Biochemist: We start with an antibody Fv against a DUF7352 domain-containing protein from a Bacteroidales bacterium.

Target: MKKIYKYTLQIEDKQTLKLPEGSKILSVAEQNNSIVLYALVNTATENVEHVSILIHGTGHPADDVEDYTFLGTVKLYGGDLMFHVFYKKI

Starting design: VH: QVQLQQSGAELVRPGTSVKVSCKASGYDFTRYLMQWIKQRPGQGLEWIGVINPKSGNTDYNANFKGKATLTADKSSSIVYMQLSSLTSDDSAVYFCARTAKGDFEGLDYWGQGTTLTVSS VL: DVVMTQTPLSLPVSLGDQASISCSSSQSLLYIDGENDLHWYLQKPGQSPKLLIYKASNRASGVPDRFSGSGSGTYFTLKISRVEAEDLGVYFCSQSINLDVTFGGGTKLEIK

Predicted structure:
């Protein structure tokens, strides 16, 4: 059975998310001044896959995103901070 | 059972490249990640990068981007690490190590190590 | 990068002594599944490292019960209840909270 799960990300330049194998990453959004990632996951498997996540603010260095997929931009604190989220399945 | 067999010691000149192999046996090669670790005498352990042998996807320590390139051959169950533009700082023992199965991330099996000496 | 700090750098012991090694991290190693992504390895002279403890407190296969791991978050401890000759070598802690694996600087367990 597949479900959509929410994963709250840390506000860090790079982090790894462990997802059920075969998950599809859907989107990012703001929630309670946090960045949340939504994924379509298979709840029947215990196998995992690793997803590398990059988060960069506007105007900050981003040379490391070339082999990542852009996921979205999230506005925090009423628009004072803009974060751009990228992912790569390993 | 599970075994990681690395290629033999290398003595090379600065400015050249070298390719180290890690042959896996005794398990499903495509179901586990493979890591590469550098150890210089007295400097502890330094992570180089990781490869998923199923997809070929990789990630690298920033210090090794442009230095190390990881590839995998699924048909032979071998992972390769190429080191380019060699300098004396690249002289070390290099290990391949498997990411542990299941819900833990430890490096449960290690190759025997490949000694690389870069000498003028 | 997650910085791993390991103490002491050298730990002289007599056989039969208890030994204790500490490891701290610059950020929490507690993942959202409730597990700590902290591992311990032993490297004997001339050998590859071998996994001893995974996820802070679980002994790897074949590891004697005189080895125990504890801790959570940013501070972890490895204890050896009665040191034997085969326990001598360099101990490393390692984090895997991110795939950018980092290691502690090592603790050399040696005879007094």
């Amino acid at each position: 059975m597949k479900k959509i799960y929410k994963y709250t990300l840390q506000i860090e330049d790079k982090q790894t998310l462990k997802l059920p194998e075969g998950s599809k990453i859907l989107s990012v959004a703001e929630q309670n001044n946090s960045i949340v990632l939504y994924a379509l996951v298979n709840t029947a498997t215990e196998n995992v896959e690793h997803v590398s996540i990059l988060i960069h603010g506007t105007g900050h260095p981003a040379d490391d995103v070339e082999d990542y997929t852009f996921l979205g931009t999230v506005k925090l604190y009423g628009g004072d901070l803009m974060f751009h989220v990228f992912y790569k399945k390993i | 059972q599970v075994q990681l067999q690395q290629s033999g010691a290398e003595l090379v000149r600065p400015g050249t490249s070298v390719k180290v192999s890690c042959k896996a046996s005794g398990y499903d090669f495509t179901r586990y990640l493979m890591q590469w670790i550098k150890q210089r005498p007295g400097q502890g352990l330094e992570w180089i990068g990781v490869i998923n042998p199923k997809s070929g996807n990789t990630d690298y320590n920033a210090n090794f981007k442009g230095k190390a390139t990881l590839t995998a051959d699924k048909s032979s169950s071998i992972v390769y690490m190429q080191l380019s533009s060699l300098t004396s700082d690249d002289s070390a023992v290099y290990f391949c190590a498997r990411t542990a199965k299941g819900d833990f991330e430890g490096l449960d099996y290690w190759g025997q190590g490949t000694t690389l000496t870069v000498s003028s | 990068d997650v910085v791993m700090t390991q103490t002491p750098l050298s730990l002289p012991v007599s056989l039969g002594d208890q030994a204790s090694i500490s490891c701290s991290s610059s950020q929490s190693l507690l993942y959202i599944d409730g597990e700590n992504d902290l591992h311990w390895y032993l490297q004997k002279p001339g050998q590859s490292p071998k996994l001893l403890i995974y996820k802070a407190s679980n002994r790897a296969s074949g590891v004697p019960d005189r080895f125990s791991g504890s801790g959570s978050g940013t501070y972890f401890t490895l204890k050896i209840s009665r040191v034997e000759a085969e326990d001598l070598g360099v101990y490393f802690c390692s984090q895997s909270i991110n795939l950018d694996v980092t290691f502690g600087g090592g603790t050399k367990l040696e005879i007094k």

How does it sit?

Structural biologist: All structures and binding outcomes here are computed, not measured. Numbering runs sequentially along each chain; HC and LC mark the antibody's heavy and light chains, and unmarked residues are the target's. The LC loops lie along the strand from Lys14 to Lys18. The second HC loop meets Lys88 through Ile90, HC Arg31 pairs with Glu21, and both chains contact His50.

Biochemist: What happens with HC asparagine 52 to isoleucine and LC leucine 99 to histidine?

Structural biologist: The predicted effect is strongly negative, and no reliable pose emerges. HC Asn52 hydrogen-bonds to the Ile90 backbone, which an isoleucine side chain cannot do. LC Leu99 nestles against Thr16, His50 and Ile90, where histidine may be too polar. Either could be responsible.

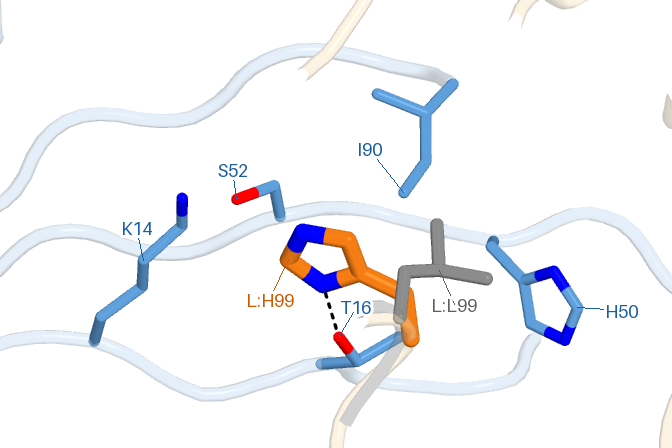
LC leucine 99 to histidine near Thr16, His50 and Ile90, with the old side chain gray, the new one orange and target residues blue. In every panel, a dashed line is a polar contact in that particular model; the text goes by what most predictions agree on, which may be fewer bonds.

Biochemist: And HC arginine 31 to lysine, leucine 33 to isoleucine and valine 50 to asparagine, with LC leucine 99 to phenylalanine?

Structural biologist: Strongly negative in the prediction, again without a dependable pose. The original residues engage Glu21, Asn47, His50 and Ile90, but with no new contacts to inspect, the cause stays open.

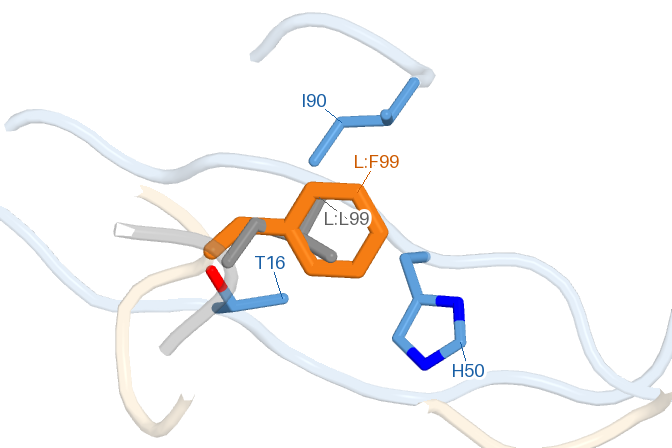
LC leucine 99 to phenylalanine near Thr16, His50 and Ile90.

Biochemist: What about HC threonine 58 to glutamate and aspartate 59 to serine, plus LC tyrosine 31 to serine and leucine 99 to serine?

Structural biologist: The predicted effect is negative. HC Glu58 loses the backbone bond to Lys88, and HC Ser59 offers a hydrogen bond where aspartate paired with Lys14 and Lys88. The small LC serines give up packing on Lys18, His50 and Ile90. The pose shifts, and new salt bridges elsewhere apparently fail to compensate.

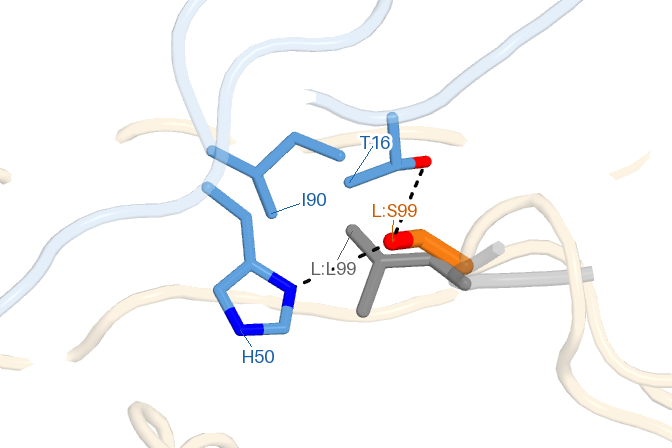
LC leucine 99 to serine, shown with Thr16, His50 and Ile90.

Biochemist: Take HC lysine 101 to arginine and LC isoleucine 32 to glutamine.

Structural biologist: The predicted effect is positive, making this variant the incumbent, the best so far and the base for further changes. HC Lys101 had no stable partner, whereas arginine pairs with Glu21 and hydrogen-bonds to Asn47, plausibly through its longer reach and broad guanidinium group. LC Gln32 only grazes Tyr7, where isoleucine packed, while LC Ser96 gains a backbone bond to Lys18. Arginine looks the likelier contributor, though it isn't isolated.

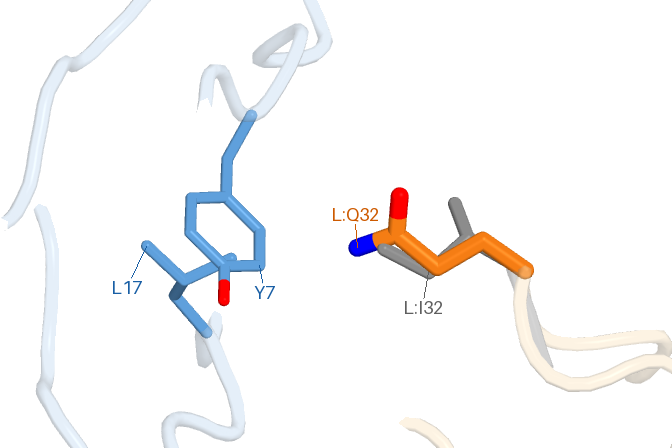
LC isoleucine 32 to glutamine beside Tyr7 and Leu17.

Biochemist: How do LC tyrosine 31 to alanine and asparagine 98 to phenylalanine fare?

Structural biologist: Their predicted effect is negative. LC Tyr31 lies against Lys18 and hydrogen-bonds to its backbone; alanine does neither. LC Phe98 still touches Thr16 but lacks the amide that bonded to its backbone. Both changes probably loosen the hold on this strand.

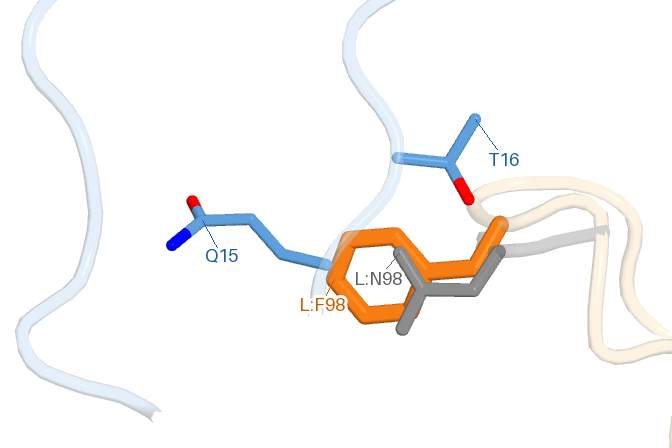
LC asparagine 98 to phenylalanine beside Gln15 and Thr16.

Biochemist: And HC threonine 58 to asparagine with LC tyrosine 31 to phenylalanine?

Structural biologist: Negative, the prediction says. HC Asn58 keeps the bond to Lys88, which uses the antibody's backbone. LC Phe31 still rests on Lys18 but cannot hydrogen-bond to it. That suggests the tyrosine hydroxyl matters, although the HC change could contribute.

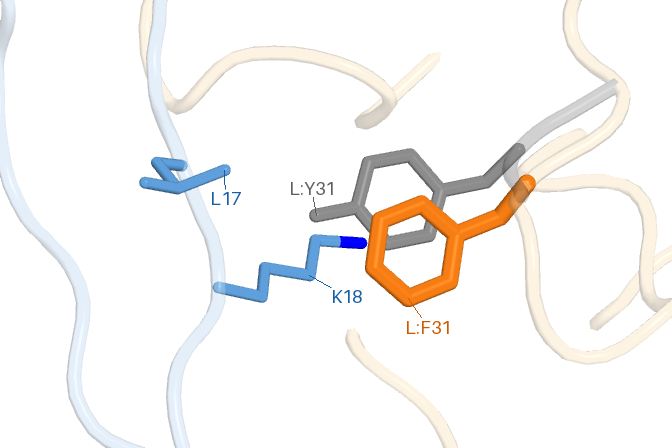
LC tyrosine 31 to phenylalanine next to Leu17 and Lys18.

Biochemist: What comes of HC asparagine 52 to aspartate and LC isoleucine 97 to methionine?

Structural biologist: A large negative predicted effect. HC Asp52 stays against Ile90 but loses the backbone hydrogen bond, perhaps because aspartate, like isoleucine, has no side-chain donor. HC Asn57 also slips off Ile90, and HC Asp103 sits near the like-charged Glu46. LC position 97 only brushes the target with either residue.

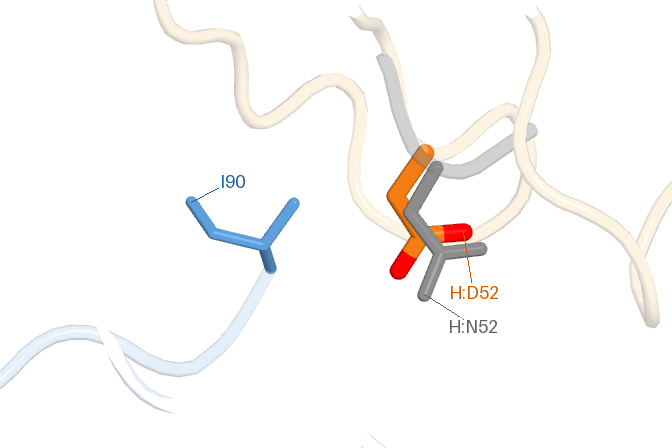
HC asparagine 52 to aspartate beside Ile90.

Biochemist: Consider HC glutamate 105 to aspartate and LC valine 101 to leucine.

Structural biologist: Here the predicted effect is positive, and both changes enter the incumbent. HC Asp105 keeps the salt bridge to Lys18 and the hydrogen bond to His50 with a shorter, less flexible side chain, which may be easier to hold in place. LC position 101 makes no lasting target contact before or after, and LC Asp100 packs closer to Lys14. The contacts only partly explain the gain.

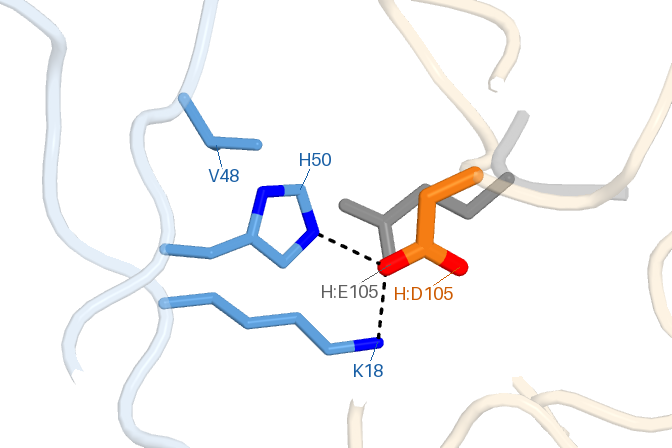
HC glutamate 105 to aspartate among Lys18, Val48 and His50.

Biochemist: Now HC asparagine 57 to tryptophan, arginine 101 to glutamate and glycine 102 to tyrosine, with LC aspartate 37 to lysine?

Structural biologist: The predicted effect is heavily negative, with no trustworthy pose. HC Arg101 paired with Glu21 and LC Asp37 with Lys18, so the reversals would bring like charges together. The bulky rings might also crowd Lys89 and Asn47.

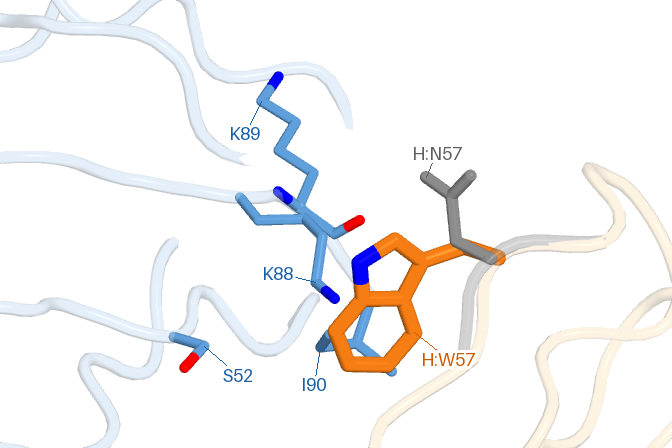
HC asparagine 57 to tryptophan near Lys88, Lys89 and Ile90, with the variant laid onto the earlier pose.

Biochemist: What of HC leucine 33 to phenylalanine and glycine 102 to valine?

Structural biologist: The prediction gives a strongly negative effect. HC Phe33 packs against His50 and Ile90 as leucine did, and HC Val102, like glycine, only skims Glu46 and Asn47. However, HC Arg31 and HC Arg101 both lose Glu21, which HC Lys54 picks up. The extra bulk may displace the loops.

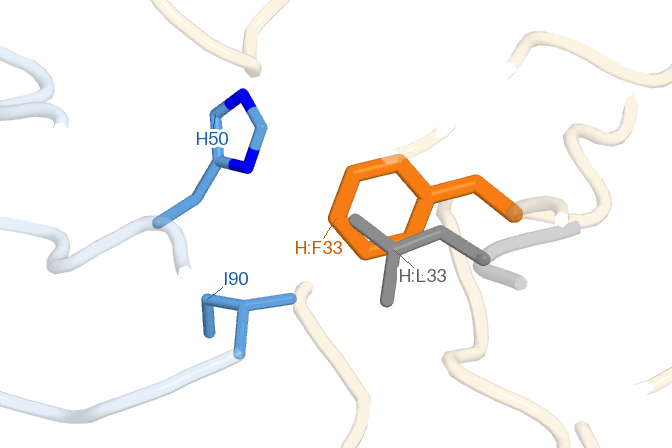
HC leucine 33 to phenylalanine beside His50 and Ile90.

Biochemist: Suppose we have HC arginine 31 to glutamine and asparagine 57 to serine, plus LC tyrosine 31 to histidine and serine 96 to arginine.

Structural biologist: That has a sharply negative predicted effect. HC Ser57 preserves asparagine's contacts with Lys89 and Ile90, but neutral HC Gln31 forfeits the Glu21 salt bridge. LC His31 and LC Arg96 both lose their hydrogen bonds with Lys18, and LC Asn98 releases the Thr16 backbone. The damage may be cumulative.

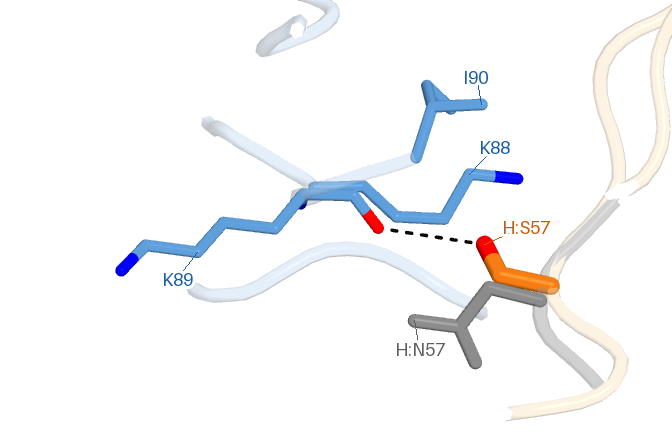
HC asparagine 57 to serine alongside Lys88, Lys89 and Ile90.

Biochemist: And HC aspartate 59 to asparagine, with LC glutamine 27 to phenylalanine, leucine 99 to phenylalanine and aspartate 100 to asparagine?

Structural biologist: Strongly negative, as modelled. Both aspartates formed salt bridges with Lys14; now only LC Asn100 hydrogen-bonds to it. LC Phe27 adds packing on Gln10 and Glu12, and LC Phe99 extends to Ser52. Added surface apparently cannot replace the charge pairing, though the rings themselves may fit poorly.

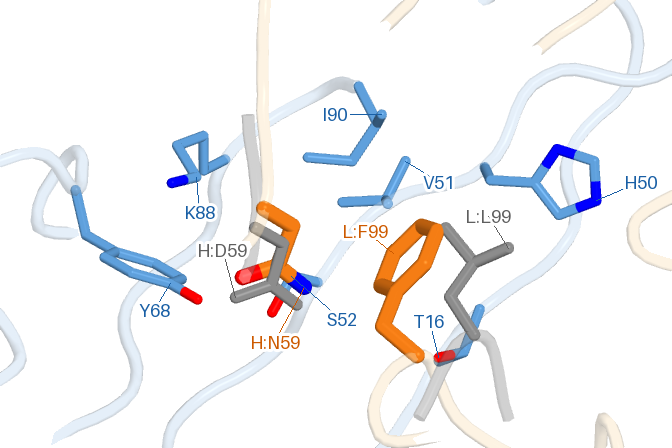
LC leucine 99 to phenylalanine and HC aspartate 59 to asparagine, with Thr16, His50, Ser52, Lys88 and Ile90.

Biochemist: How about HC leucine 33 to isoleucine and threonine 58 to leucine, with LC isoleucine 97 to leucine and asparagine 98 to lysine?

Structural biologist: The predicted effect is positive, and the incumbent takes all four. LC Lys98 trades contacts at Gln15 and Thr16 for a salt bridge to Glu12 and a bond to the Lys14 backbone. HC Ile33 leaves His50 but stays on Ile90, joined by HC Val50, while HC Gly102 gains a backbone bond to Asn47. HC Leu58 and LC Leu97 behave like their predecessors. The new charge pair is a plausible benefit, but cannot be separated from the rest.

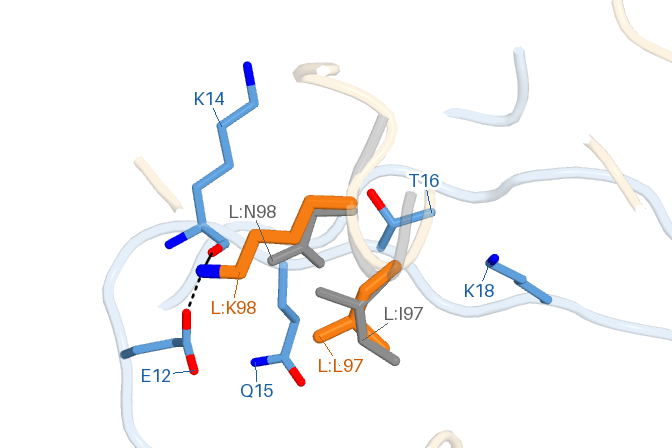
LC asparagine 98 to lysine and isoleucine 97 to leucine, with Glu12, Lys14, Thr16 and Lys18.

Biochemist: Then LC tyrosine 31 to methionine and leucine 99 to serine?

Structural biologist: The predicted effect is large and negative. LC Met31 hardly reaches Lys18 and loses the hydrogen bond. LC Ser99 keeps the backbone bond to Thr16 and adds another hydrogen bond there, but abandons His50 and Ile90. A polar contact seems poor payment for that lost packing.

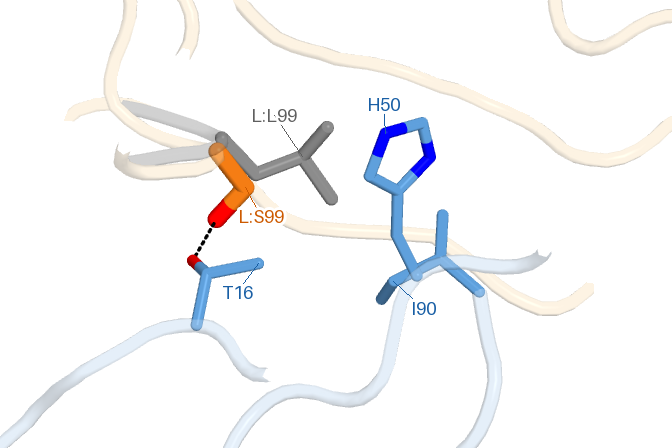
LC leucine 99 to serine near Thr16, His50 and Ile90.

Biochemist: What follows from HC aspartate 59 to serine, arginine 101 to serine and aspartate 105 to glutamate, plus LC aspartate 37 to phenylalanine?

Structural biologist: A strongly negative predicted effect. The serines drop salt bridges to Lys14 and Glu21, and LC Phe37 merely leans on Lys18. HC Glu105 retains its polar bonds but stops packing on His50. Losing charge pairs across the interface is the likely cost.

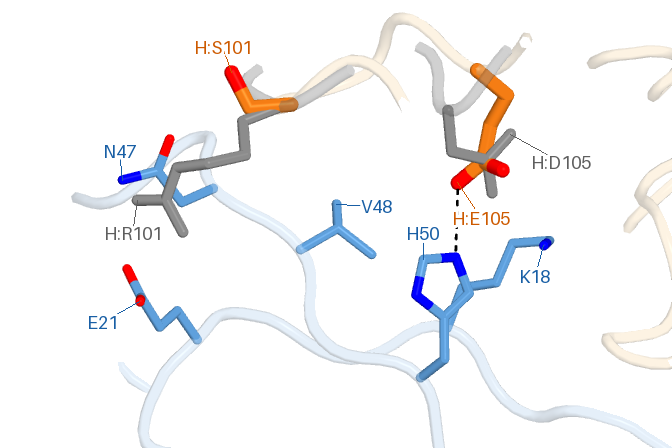
HC aspartate 105 to glutamate and arginine 101 to serine, with Lys18, Glu21, Asn47 and His50.

Biochemist: And HC phenylalanine 104 to isoleucine with LC aspartate 37 to tyrosine?

Structural biologist: The predicted effect is about neutral, so the incumbent stays. Neither residue at HC position 104 steadily contacts the target. LC Tyr37 packs against Lys18 in place of the salt bridge, and HC Asp105 and LC Lys98 loosen on His50 and Lys14. That salt bridge seems replaceable, perhaps because HC Asp105 still supplies a counter-charge.

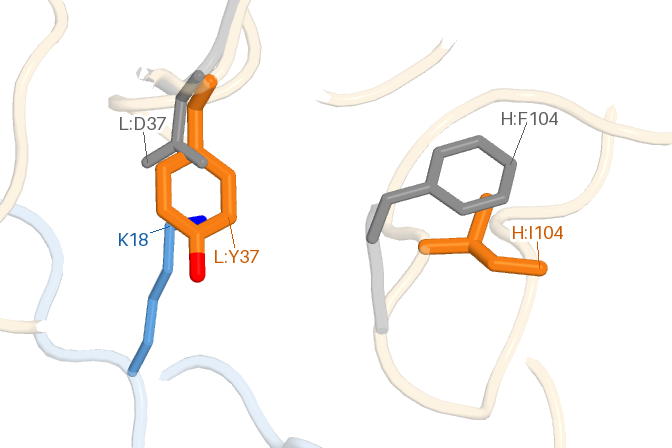
LC aspartate 37 to tyrosine and HC phenylalanine 104 to isoleucine, with Lys18.

Biochemist: What about HC valine 50 to tryptophan and asparagine 57 to glutamate, with LC glutamine 32 to valine and aspartate 37 to glutamine?

Structural biologist: In prediction, the effect is strongly negative. HC Trp50 still meets Ile90, HC Glu57 exchanges the Lys89 backbone bond for a Lys88 salt bridge, LC Val32 packs on Tyr7, and LC Gln37 hydrogen-bonds to Lys18 without charge pairing. But HC Leu58 loses its bond to Lys88, and HC Arg101 and HC Gly102 leave Asn47. The tryptophan's bulk may unseat these loops.

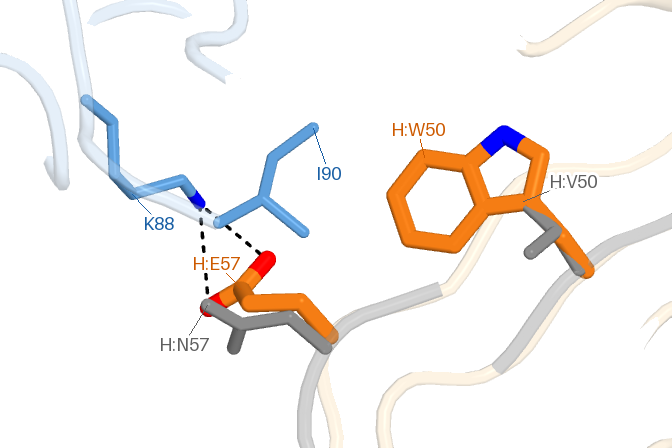
HC asparagine 57 to glutamate and valine 50 to tryptophan near Lys88 and Ile90, with the old binder laid onto the new pose.

Biochemist: Which design comes out best?

Structural biologist: The incumbent, predicted to be far better than the start, with a confidently modelled interface. It carries HC Ile33, Leu58, Arg101 and Asp105, and LC Gln32, Leu97, Lys98 and Leu101.

Final design: VH: QVQLQQSGAELVRPGTSVKVSCKASGYDFTRYIMQWIKQRPGQGLEWIGVINPKSGNLDYNANFKGKATLTADKSSSIVYMQLSSLTSDDSAVYFCARTARGDFDGLDYWGQGTTLTVSS VL: DVVMTQTPLSLPVSLGDQASISCSSSQSLLYQDGENDLHWYLQKPGQSPKLLIYKASNRASGVPDRFSGSGSGTYFTLKISRVEAEDLGVYFCSQSLKLDLTFGGGTKLEIK

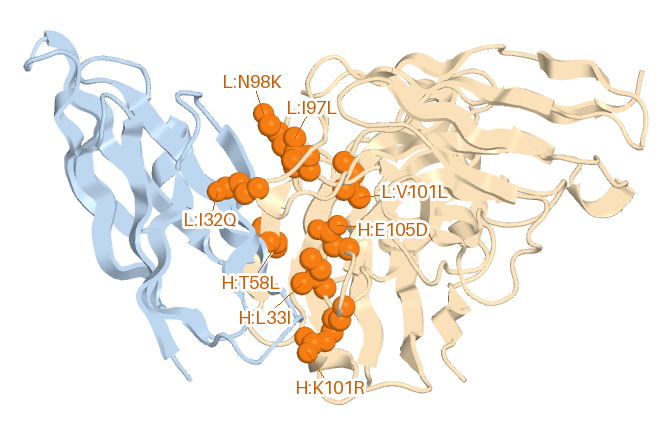
The whole final complex, with the target pale blue, the binder pale orange and side chains that differ from the start as orange spheres.

Biochemist: So what does this target want from a binder?

Structural biologist: The predictions favor matched charges: HC Asp59 and LC Asp100 at Lys14, HC Asp105 at Lys18, HC Arg31 and HC Arg101 at Glu21, and LC Lys98 at Glu12. They favor side chains that hydrogen-bond to exposed target backbone, notably LC Tyr31 at Lys18 and HC Asn52 at Ile90. Around Ile90 and His50 they prefer modest aliphatic residues, namely HC Ile33, HC Val50 and LC Leu99, with glycine at HC position 102 beside Asn47. LC position 37 appears to accept aspartate or tyrosine.

They argue against reversing the paired charges, removing those hydrogen-bonding groups, putting large rings beside Ile90 or shrinking LC Leu99 to serine. Since every variant combines changes, each preference remains an inference.